A nanobody against Hfq, swap by swap

The target, the RNA-binding protein Hfq from Bacillota: MKNTINIQDQFLNQLRKEGIQVTVFLLNGFQLRGYIKGFDNFTVLLEVQGKQQLIYKHAISTFAPERNIHFETEQ

The starting nanobody: QVQLVESGGGLVQAGGSLRLSCAASGSLSNIILQGWYRQAPGKERELVAAIINGRIKYYADSVKGRFTISRDNAKNTVYLQMNSLKPEDTAVYYCNFIDLNLLRGRISVNTYWGKGTPVTVSS

Here is the predicted structure of the unmutated complex.
Amino acid sequence: MKNTINIQDQFLNQLRKEGIQVTVFLLNGFQLRGYIKGFDNFTVLLEVQGKQQLIYKHAISTFAPERNIHFETEQ
Amino acid sequence: QVQLVESGGGLVQAGGSLRLSCAASGSLSNIILQGWYRQAPGKERELVAAIINGRIKYYADSVKGRFTISRDNAKNTVYLQMNSLKPEDTAVYYCNFIDLNLLRGRISVNTYWGKGTPVTVSS
Repeated sequence: MKNTINIQDQFLNQLRKEGIQVTVFLLNGFQLRGYIKGFDNFTVLLEVQGKQQLIYKHAISTFAPERNIHFETEQ
Repeated sequence: QVQLVESGGGLVQAGGSLRLSCAASGSLSNIILQGWYRQAPGKERELVAAIINGRIKYYADSVKGRFTISRDNAKNTVYLQMNSLKPEDTAVYYCNFIDLNLLRGRISVNTYWGKGTPVTVSS
């Protein structure tokens, strides 16, 4: 069966492609602000003030983009 | 068109308090974030406080215990109560709302910013 919804990948890829700054709210109550440099099924690579941080997706609550972002789903 | 209007900034002595307000004009369909950022001269804009999905509050470490974020019942206005102010809190404070819209397979994450309200804390 075809995978019909991949909102996470579309969203993260759009942020990475457009170089949009994002605030990443973590489940532990901290937040980071930077640029998505890459991601896979389990992790997000975030550049914060010129330094790379690898963040496990299960530690993330919400992404807050600095600018408008639009993307299509596979529906 | 949505516009955010901030008020409550100004000049205050260290140890004092200010209350910032930010009101949204226009219709927002699904607010996922309401918050405050600040930018001091020569520094990057940084998060001060945010409410996620109307429930979860986040604060920068530098303001925890001194600042309180809240909102009105209509969810159109967000507040920042700033107590025990320090000269390091001097910045332009920006209101931020994020709205999520899904229509016919297109997701729009709309990010709105106010024009900013200056806060100066004198020693």

The site had two main parts. The nanobody's CDR2 and nearby framework covered Hfq's strand residues around Phe25, while CDR3 ran along Hfq's Pro65 to Thr73, pairing backbone to backbone and reaching helical Ile7. Numbering is sequential along each chain, not an antibody scheme. All structures and binding effects here were computed, not measured.

The first trial changed CDR3: isoleucine 98 to tryptophan, serine 108 to glycine and asparagine 110 to aspartate. There was reason to expect much weaker binding, and no reliable pose emerged. Tryptophan may have been too large for Ile98's place against Hfq's Ala64, and glycine could not repeat Ser108's hydrogen bond to Hfq's His70.

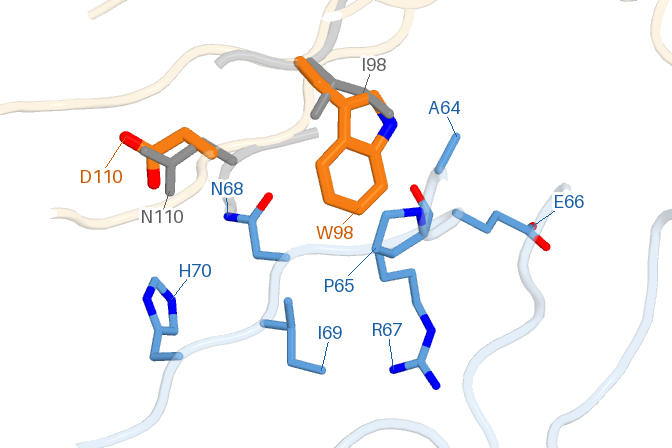
Isoleucine 98 to tryptophan and asparagine 110 to aspartate, overlaid on the earlier pose near Hfq's Ala64 to His70, with old side chains gray, new ones orange and target residues blue. Here and below, any dashes link polar atoms that lie close in one sampled model; the description keeps to bonds found in a majority of the models.

Trial 2 swapped tyrosine 58 and tyrosine 59 in CDR2, and isoleucine 98, each to phenylalanine. The predicted consequence was greatly weakened binding, again without a dependable pose. Tyr59 had no steady contact, but Tyr58 had lain against Hfq's Phe25, Gly29 and Phe30 and hydrogen-bonded to the Leu26 backbone, which phenylalanine's side chain cannot do.

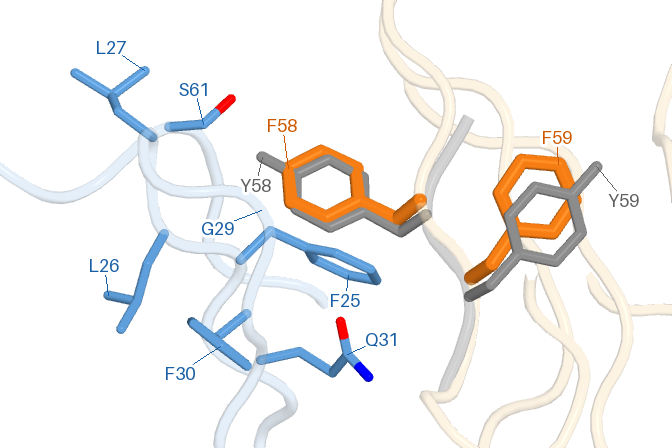
Tyrosines 58 and 59 to phenylalanine, with Hfq's Phe25, Leu26, Gly29 and Phe30.

Trial 3 took isoleucine 52 in CDR2 and isoleucine 107 in CDR3 to valine, and serine 108 to leucine. From what the model said, this likely enhanced binding, and it became the working design. Val52 still met Hfq's Phe25 and Thr62, and Val107 kept Ile7 and Phe71 while letting go of Thr73. Leu108 traded a hydrogen bond for packing against Hfq's His70, which now bonded to the binder's Asn110. That arrangement may have suited a ring that is both flat and polar.

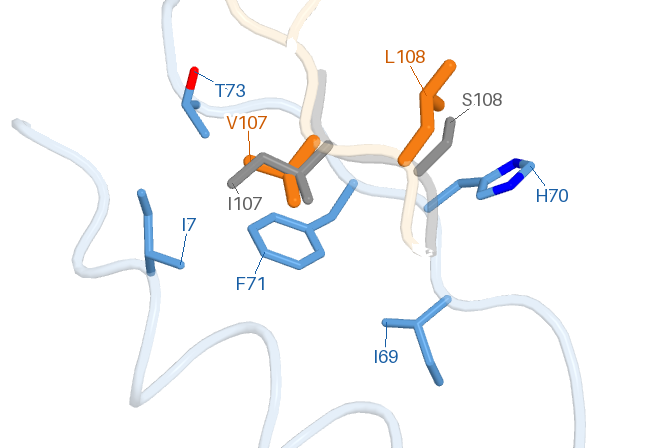
Isoleucine 107 to valine and serine 108 to leucine, with Hfq's Ile7, His70 and Phe71.

Trial 4 changed only isoleucine 56 to arginine, in CDR2. There was reason to expect stronger binding, and the swap was kept. Isoleucine had merely grazed Hfq's Ser61, whereas the long arginine donated a hydrogen bond to the backbone of Hfq's loop residue Leu27, the probable source of the gain.

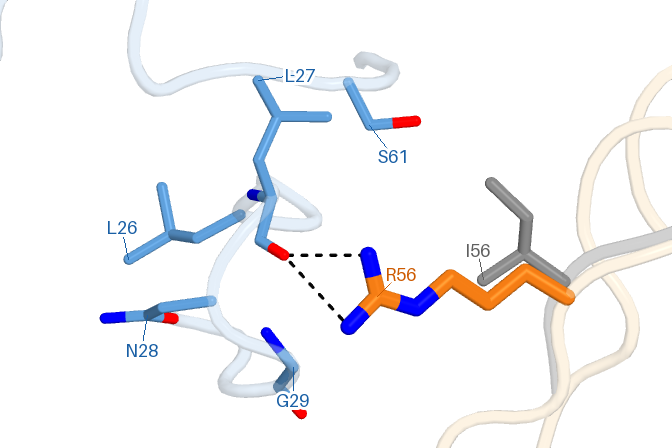
Isoleucine 56 to arginine, with Hfq's Leu27 and Ser61.

Trial 5 made three CDR3 swaps: asparagine 101 to alanine, valine 109 to isoleucine and threonine 111 to serine. The computed consequence was preserved binding, so the working design stood. Position 101 stayed clear of the target, Ile109 still rested on Hfq's Phe11 and Pro65, and Ser111 lost a bond to Hfq's Arg67 backbone but kept the one to Pro65.

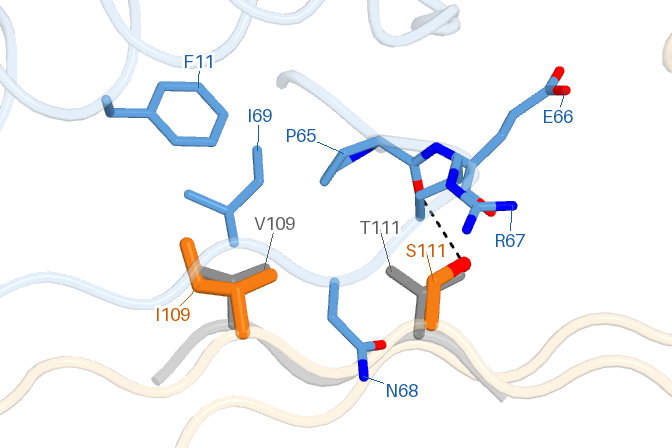
Valine 109 to isoleucine and threonine 111 to serine, with Hfq's Phe11 and Pro65 to Ile69.

Trial 6 swapped arginine 56 to lysine, tyrosine 58 to asparagine and leucine 108 to arginine. By the model's account, this likely diminished binding, and it was dropped. Lys56 lost the bond to Hfq's Leu27, suggesting that charge alone was not enough. Asn58 bonded to Hfq's Gly29 backbone instead of Leu26 and no longer covered Phe30, while Arg108 still lay against Hfq's His70.

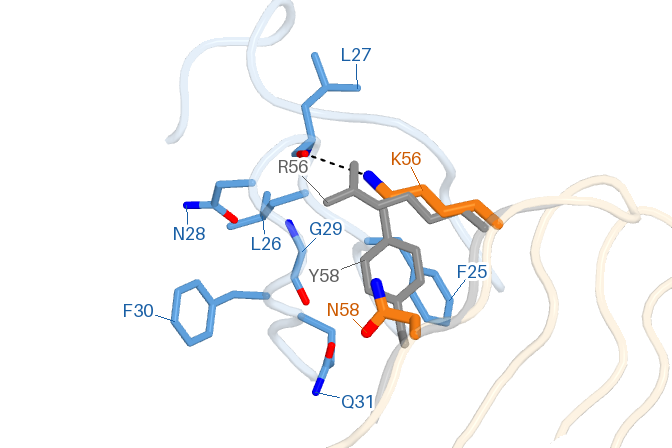
Arginine 56 to lysine and tyrosine 58 to asparagine, with Hfq's Phe25 to Phe30.

Trial 7 changed asparagine 30 in CDR1 to arginine, isoleucine 98 to valine and threonine 111 to serine. Stronger binding was expected, and this became the working design. Arg30 made no steady contact, Val98 eased away from Hfq's Ala64, and Ser111 bonded to the Glu66 backbone in place of Arg67. The binder's Leu33, Asn53 and Asn110 gained contacts with Hfq's Ala64, Thr62 and Asn68, respectively. Smaller side chains perhaps let the loops settle, though no swap could take sole credit.

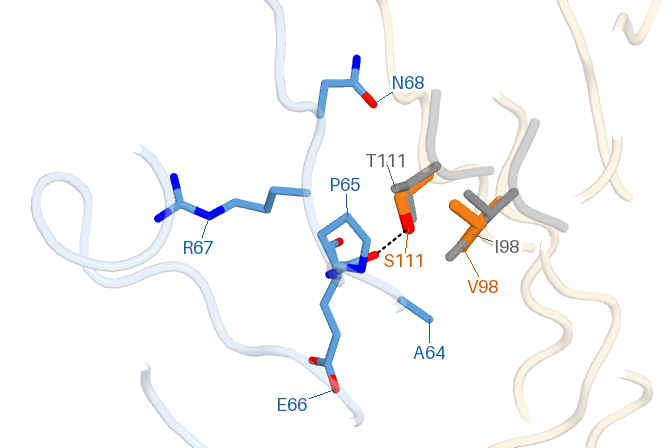
Isoleucine 98 to valine and threonine 111 to serine, with Hfq's Ala64 to Asn68.

Trial 8 took arginine 56 to valine, tyrosine 58 to isoleucine and asparagine 110 to serine. The predicted consequence was far weaker binding, with no trustworthy pose, and it was discarded. Valine and isoleucine could not supply the side-chain bonds to Hfq's Leu27 and Leu26, and serine may have been too short to bridge Hfq's Asn68 and His70.

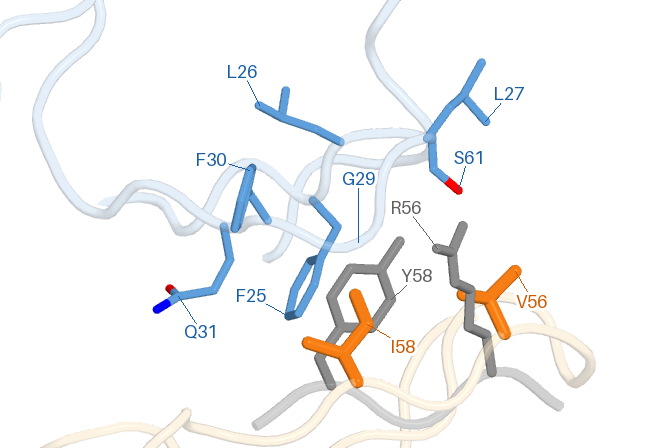
Arginine 56 to valine and tyrosine 58 to isoleucine, with Hfq's Phe25, Leu26 and Leu27.

Trial 9 swapped leucine 108 to tyrosine, valine 109 to isoleucine and asparagine 110 to tyrosine. From what the model said, this likely had little effect on binding, and it was not adopted. Tyr108 still covered Hfq's His70, and Ile109 added packing on Ile69. That may have offset the loss of Asn110's hydrogen bonds and of Val107's contact with Hfq's Ile7.

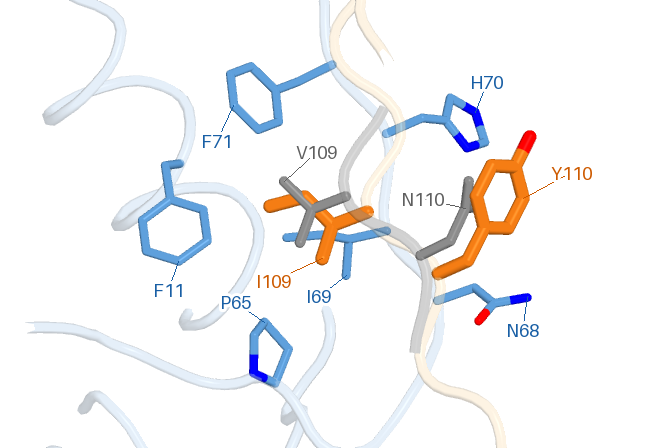
Valine 109 to isoleucine and asparagine 110 to tyrosine, with Hfq's Phe11, Asn68, Ile69 and His70.

Trial 10 changed asparagine 53 in CDR2 to leucine, tyrosine 58 to phenylalanine and valine 107 to histidine. There was reason to expect much weaker binding, so none was kept. Leu53 lost the bond to Hfq's Thr62, Phe58 lost Hfq's Leu26 and Phe30, and His107 left Hfq's Ile7 for Thr73.

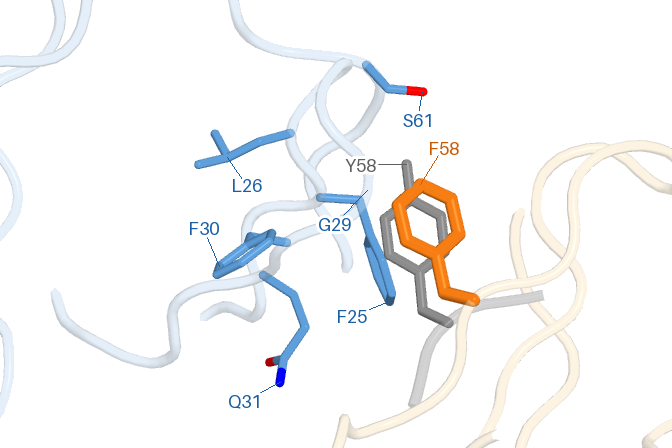
Tyrosine 58 to phenylalanine, with Hfq's Phe25, Leu26, Gly29 and Phe30.

Trial 11 took alanine 50 in CDR2 to leucine, tyrosine 58 to methionine and leucine 108 to serine. The modelled consequence was greatly weakened binding, with no credible pose, and it was set aside. Leucine may have crowded Hfq's Phe25 where Ala50 had fitted, and methionine offered neither Tyr58's ring nor its hydroxyl.

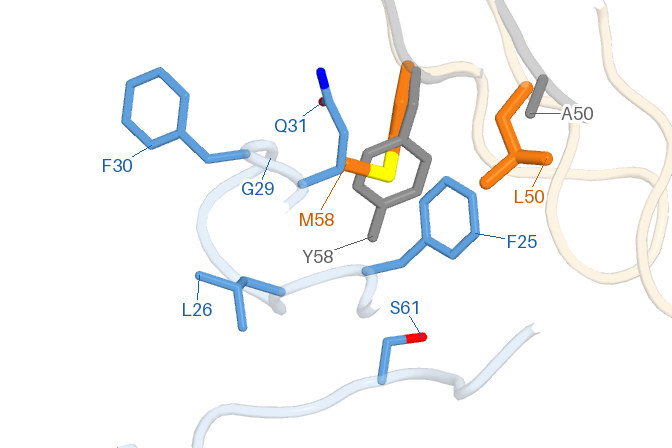
Alanine 50 to leucine and tyrosine 58 to methionine, overlaid on the earlier pose near Hfq's Phe25 and Leu26.

Trial 12 swapped tyrosine 58 to histidine, valine 109 to proline and serine 111 to glycine. The model indicated that this likely diminished binding sharply, and it gave no firm pose, so the working design stayed. Proline lacks an amide hydrogen and could have broken Val109's backbone pairing with Hfq's Ile69. Glycine removed the hydroxyl that had engaged Hfq's Pro65 and Glu66.

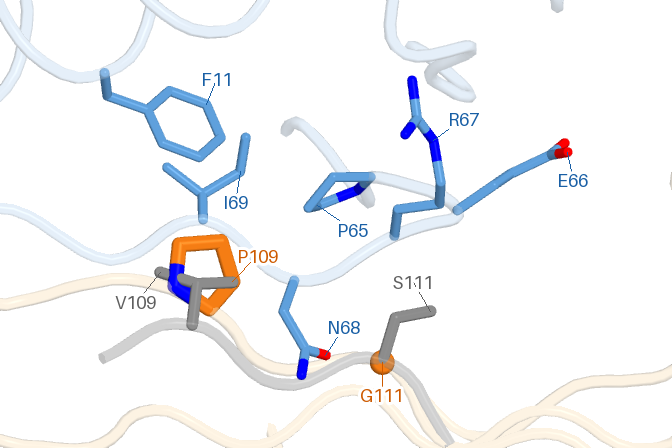
Valine 109 to proline and serine 111 to glycine, overlaid on the earlier pose near Hfq's Pro65 to Ile69.

Trial 13 changed valine 107 to histidine alone. There was reason to expect far weaker binding, and it was rejected. Histidine kept the backbone pairing with Hfq's Phe71 and bonded to Thr73, but lost Ile7, and the binder's Asn110 lost its bond to Hfq's His70. A polar ring apparently fitted this hydrophobic spot poorly. This swap could explain trial 10 by itself, leaving the cost of its companions unknown.

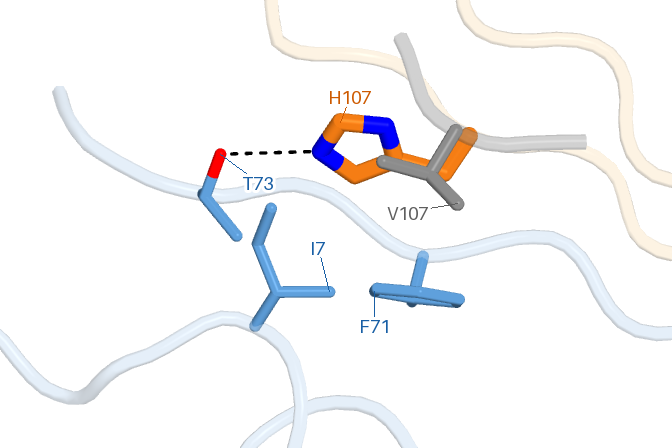
Valine 107 to histidine, with Hfq's Ile7, Phe71 and Thr73.

Trial 14 changed glycine 105 to lysine, valine 107 to leucine and asparagine 110 to leucine, all in CDR3. The predicted consequence was weakened binding, and it was not carried forward. Lys105 kept the backbone bonds to Hfq's Thr73, but Leu107 missed Hfq's Ile7 and Leu110 could not bond to Asn68 or His70. Trial 9 had tolerated similar losses, so contacts alone did not explain this result.

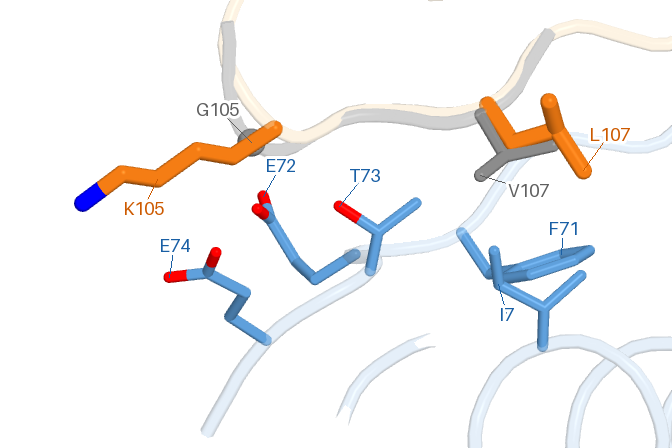
Glycine 105 to lysine and valine 107 to leucine, with Hfq's Ile7, Phe71 and Thr73.

Trial 15 swapped valine 52 to isoleucine, and valines 107 and 109 to tyrosine. According to the model, this likely diminished binding greatly, leaving no reliable pose, and it was dropped. Ile52 had fitted in the starting design, so the likelier problem was forcing large rings against Hfq's Ile7, Phe71, Phe11 and Pro65.

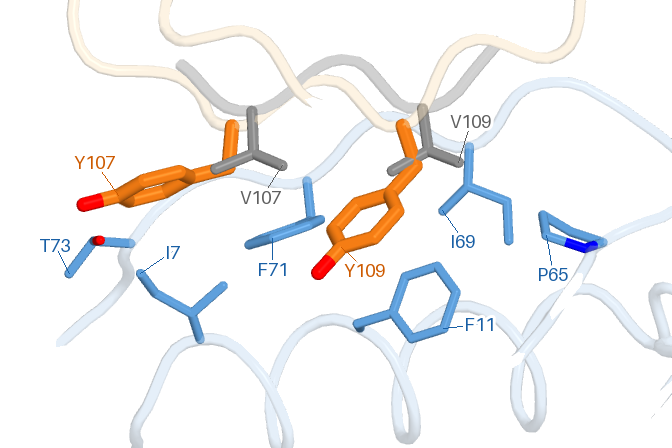
Valines 107 and 109 to tyrosine, with Hfq's Ile7, Phe11, Pro65 and Phe71.

Trial 16 took valine 109 to alanine, asparagine 110 to lysine and serine 111 to threonine. Much weaker binding was expected, and the working design stood. Ala109 fell short of Hfq's Pro65, and Lys110 only brushed Hfq's Asn68, without asparagine's hydrogen bonds. Thr111 resumed its earlier contacts, making it the less likely cause.

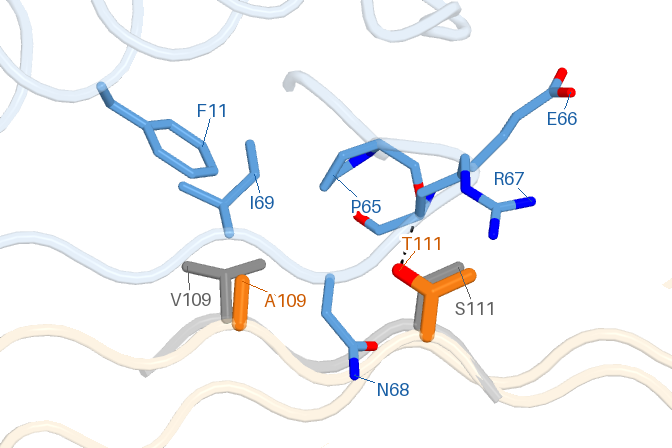
Valine 109 to alanine and serine 111 to threonine, with Hfq's Phe11 and Pro65 to Ile69.

Trial 17 changed valine 52 to glutamine, tyrosine 58 to isoleucine and arginine 106 in CDR3 to lysine. The computed consequence was greatly weakened binding, and it was discarded. Lys106 still met Hfq's Glu72, and Gln52 bonded to Hfq's Ser61 and Thr62. Those bonds apparently did not make up for the binder's Asn53 losing Thr62 and Ile58 losing Hfq's Leu26 and Phe30.

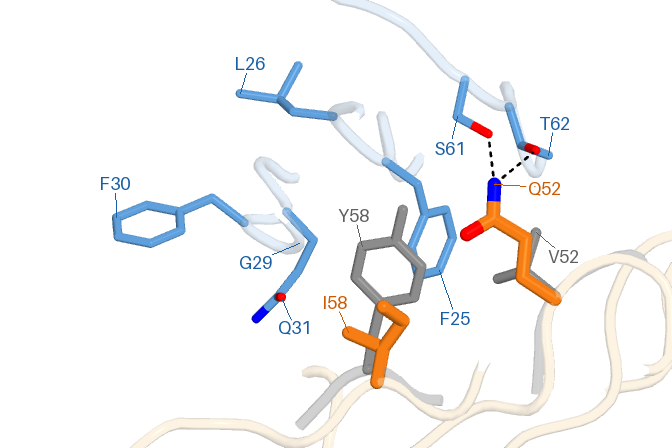
Valine 52 to glutamine and tyrosine 58 to isoleucine, with Hfq's Phe25, Phe30, Ser61 and Thr62.

The best design was that of trial 7, which also carried the swaps of trials 3 and 4. It was predicted to bind far better than the start, with a confidently modelled interface.

Its sequence: QVQLVESGGGLVQAGGSLRLSCAASGSLSRIILQGWYRQAPGKERELVAAIVNGRRKYYADSVKGRFTISRDNAKNTVYLQMNSLKPEDTAVYYCNFVDLNLLRGRVLVNSYWGKGTPVTVSS

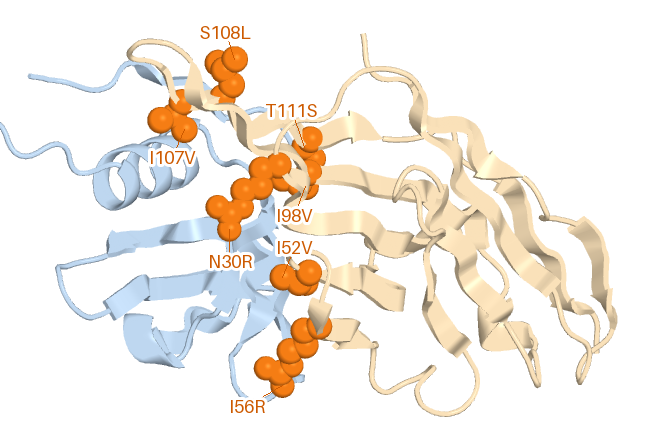
The final complex, with Hfq pale blue, the nanobody pale orange and side chains that differ from the start as orange spheres.

Around Hfq's Phe25, the predictions favored compact hydrophobic side chains at binder positions 50 and 52, with Arg56 and Tyr58 bonding to the target's backbone. Arg56 was the only gain shown in isolation. Every variant lacking Tyr58 fared worse, although it was never swapped alone.

Along Hfq's Pro65 to Thr73, they favored intact backbone pairing, valine at binder position 107, valine or isoleucine at 109, and a small hydroxyl side chain at 111. Leucine or tyrosine at 108 suited Hfq's His70, and Asn110 offered useful but replaceable hydrogen bonds. They argued most directly against histidine at 107 and, from combined swaps only, against large rings at 98, 107 or 109, proline or alanine at 109, and extra bulk at 50.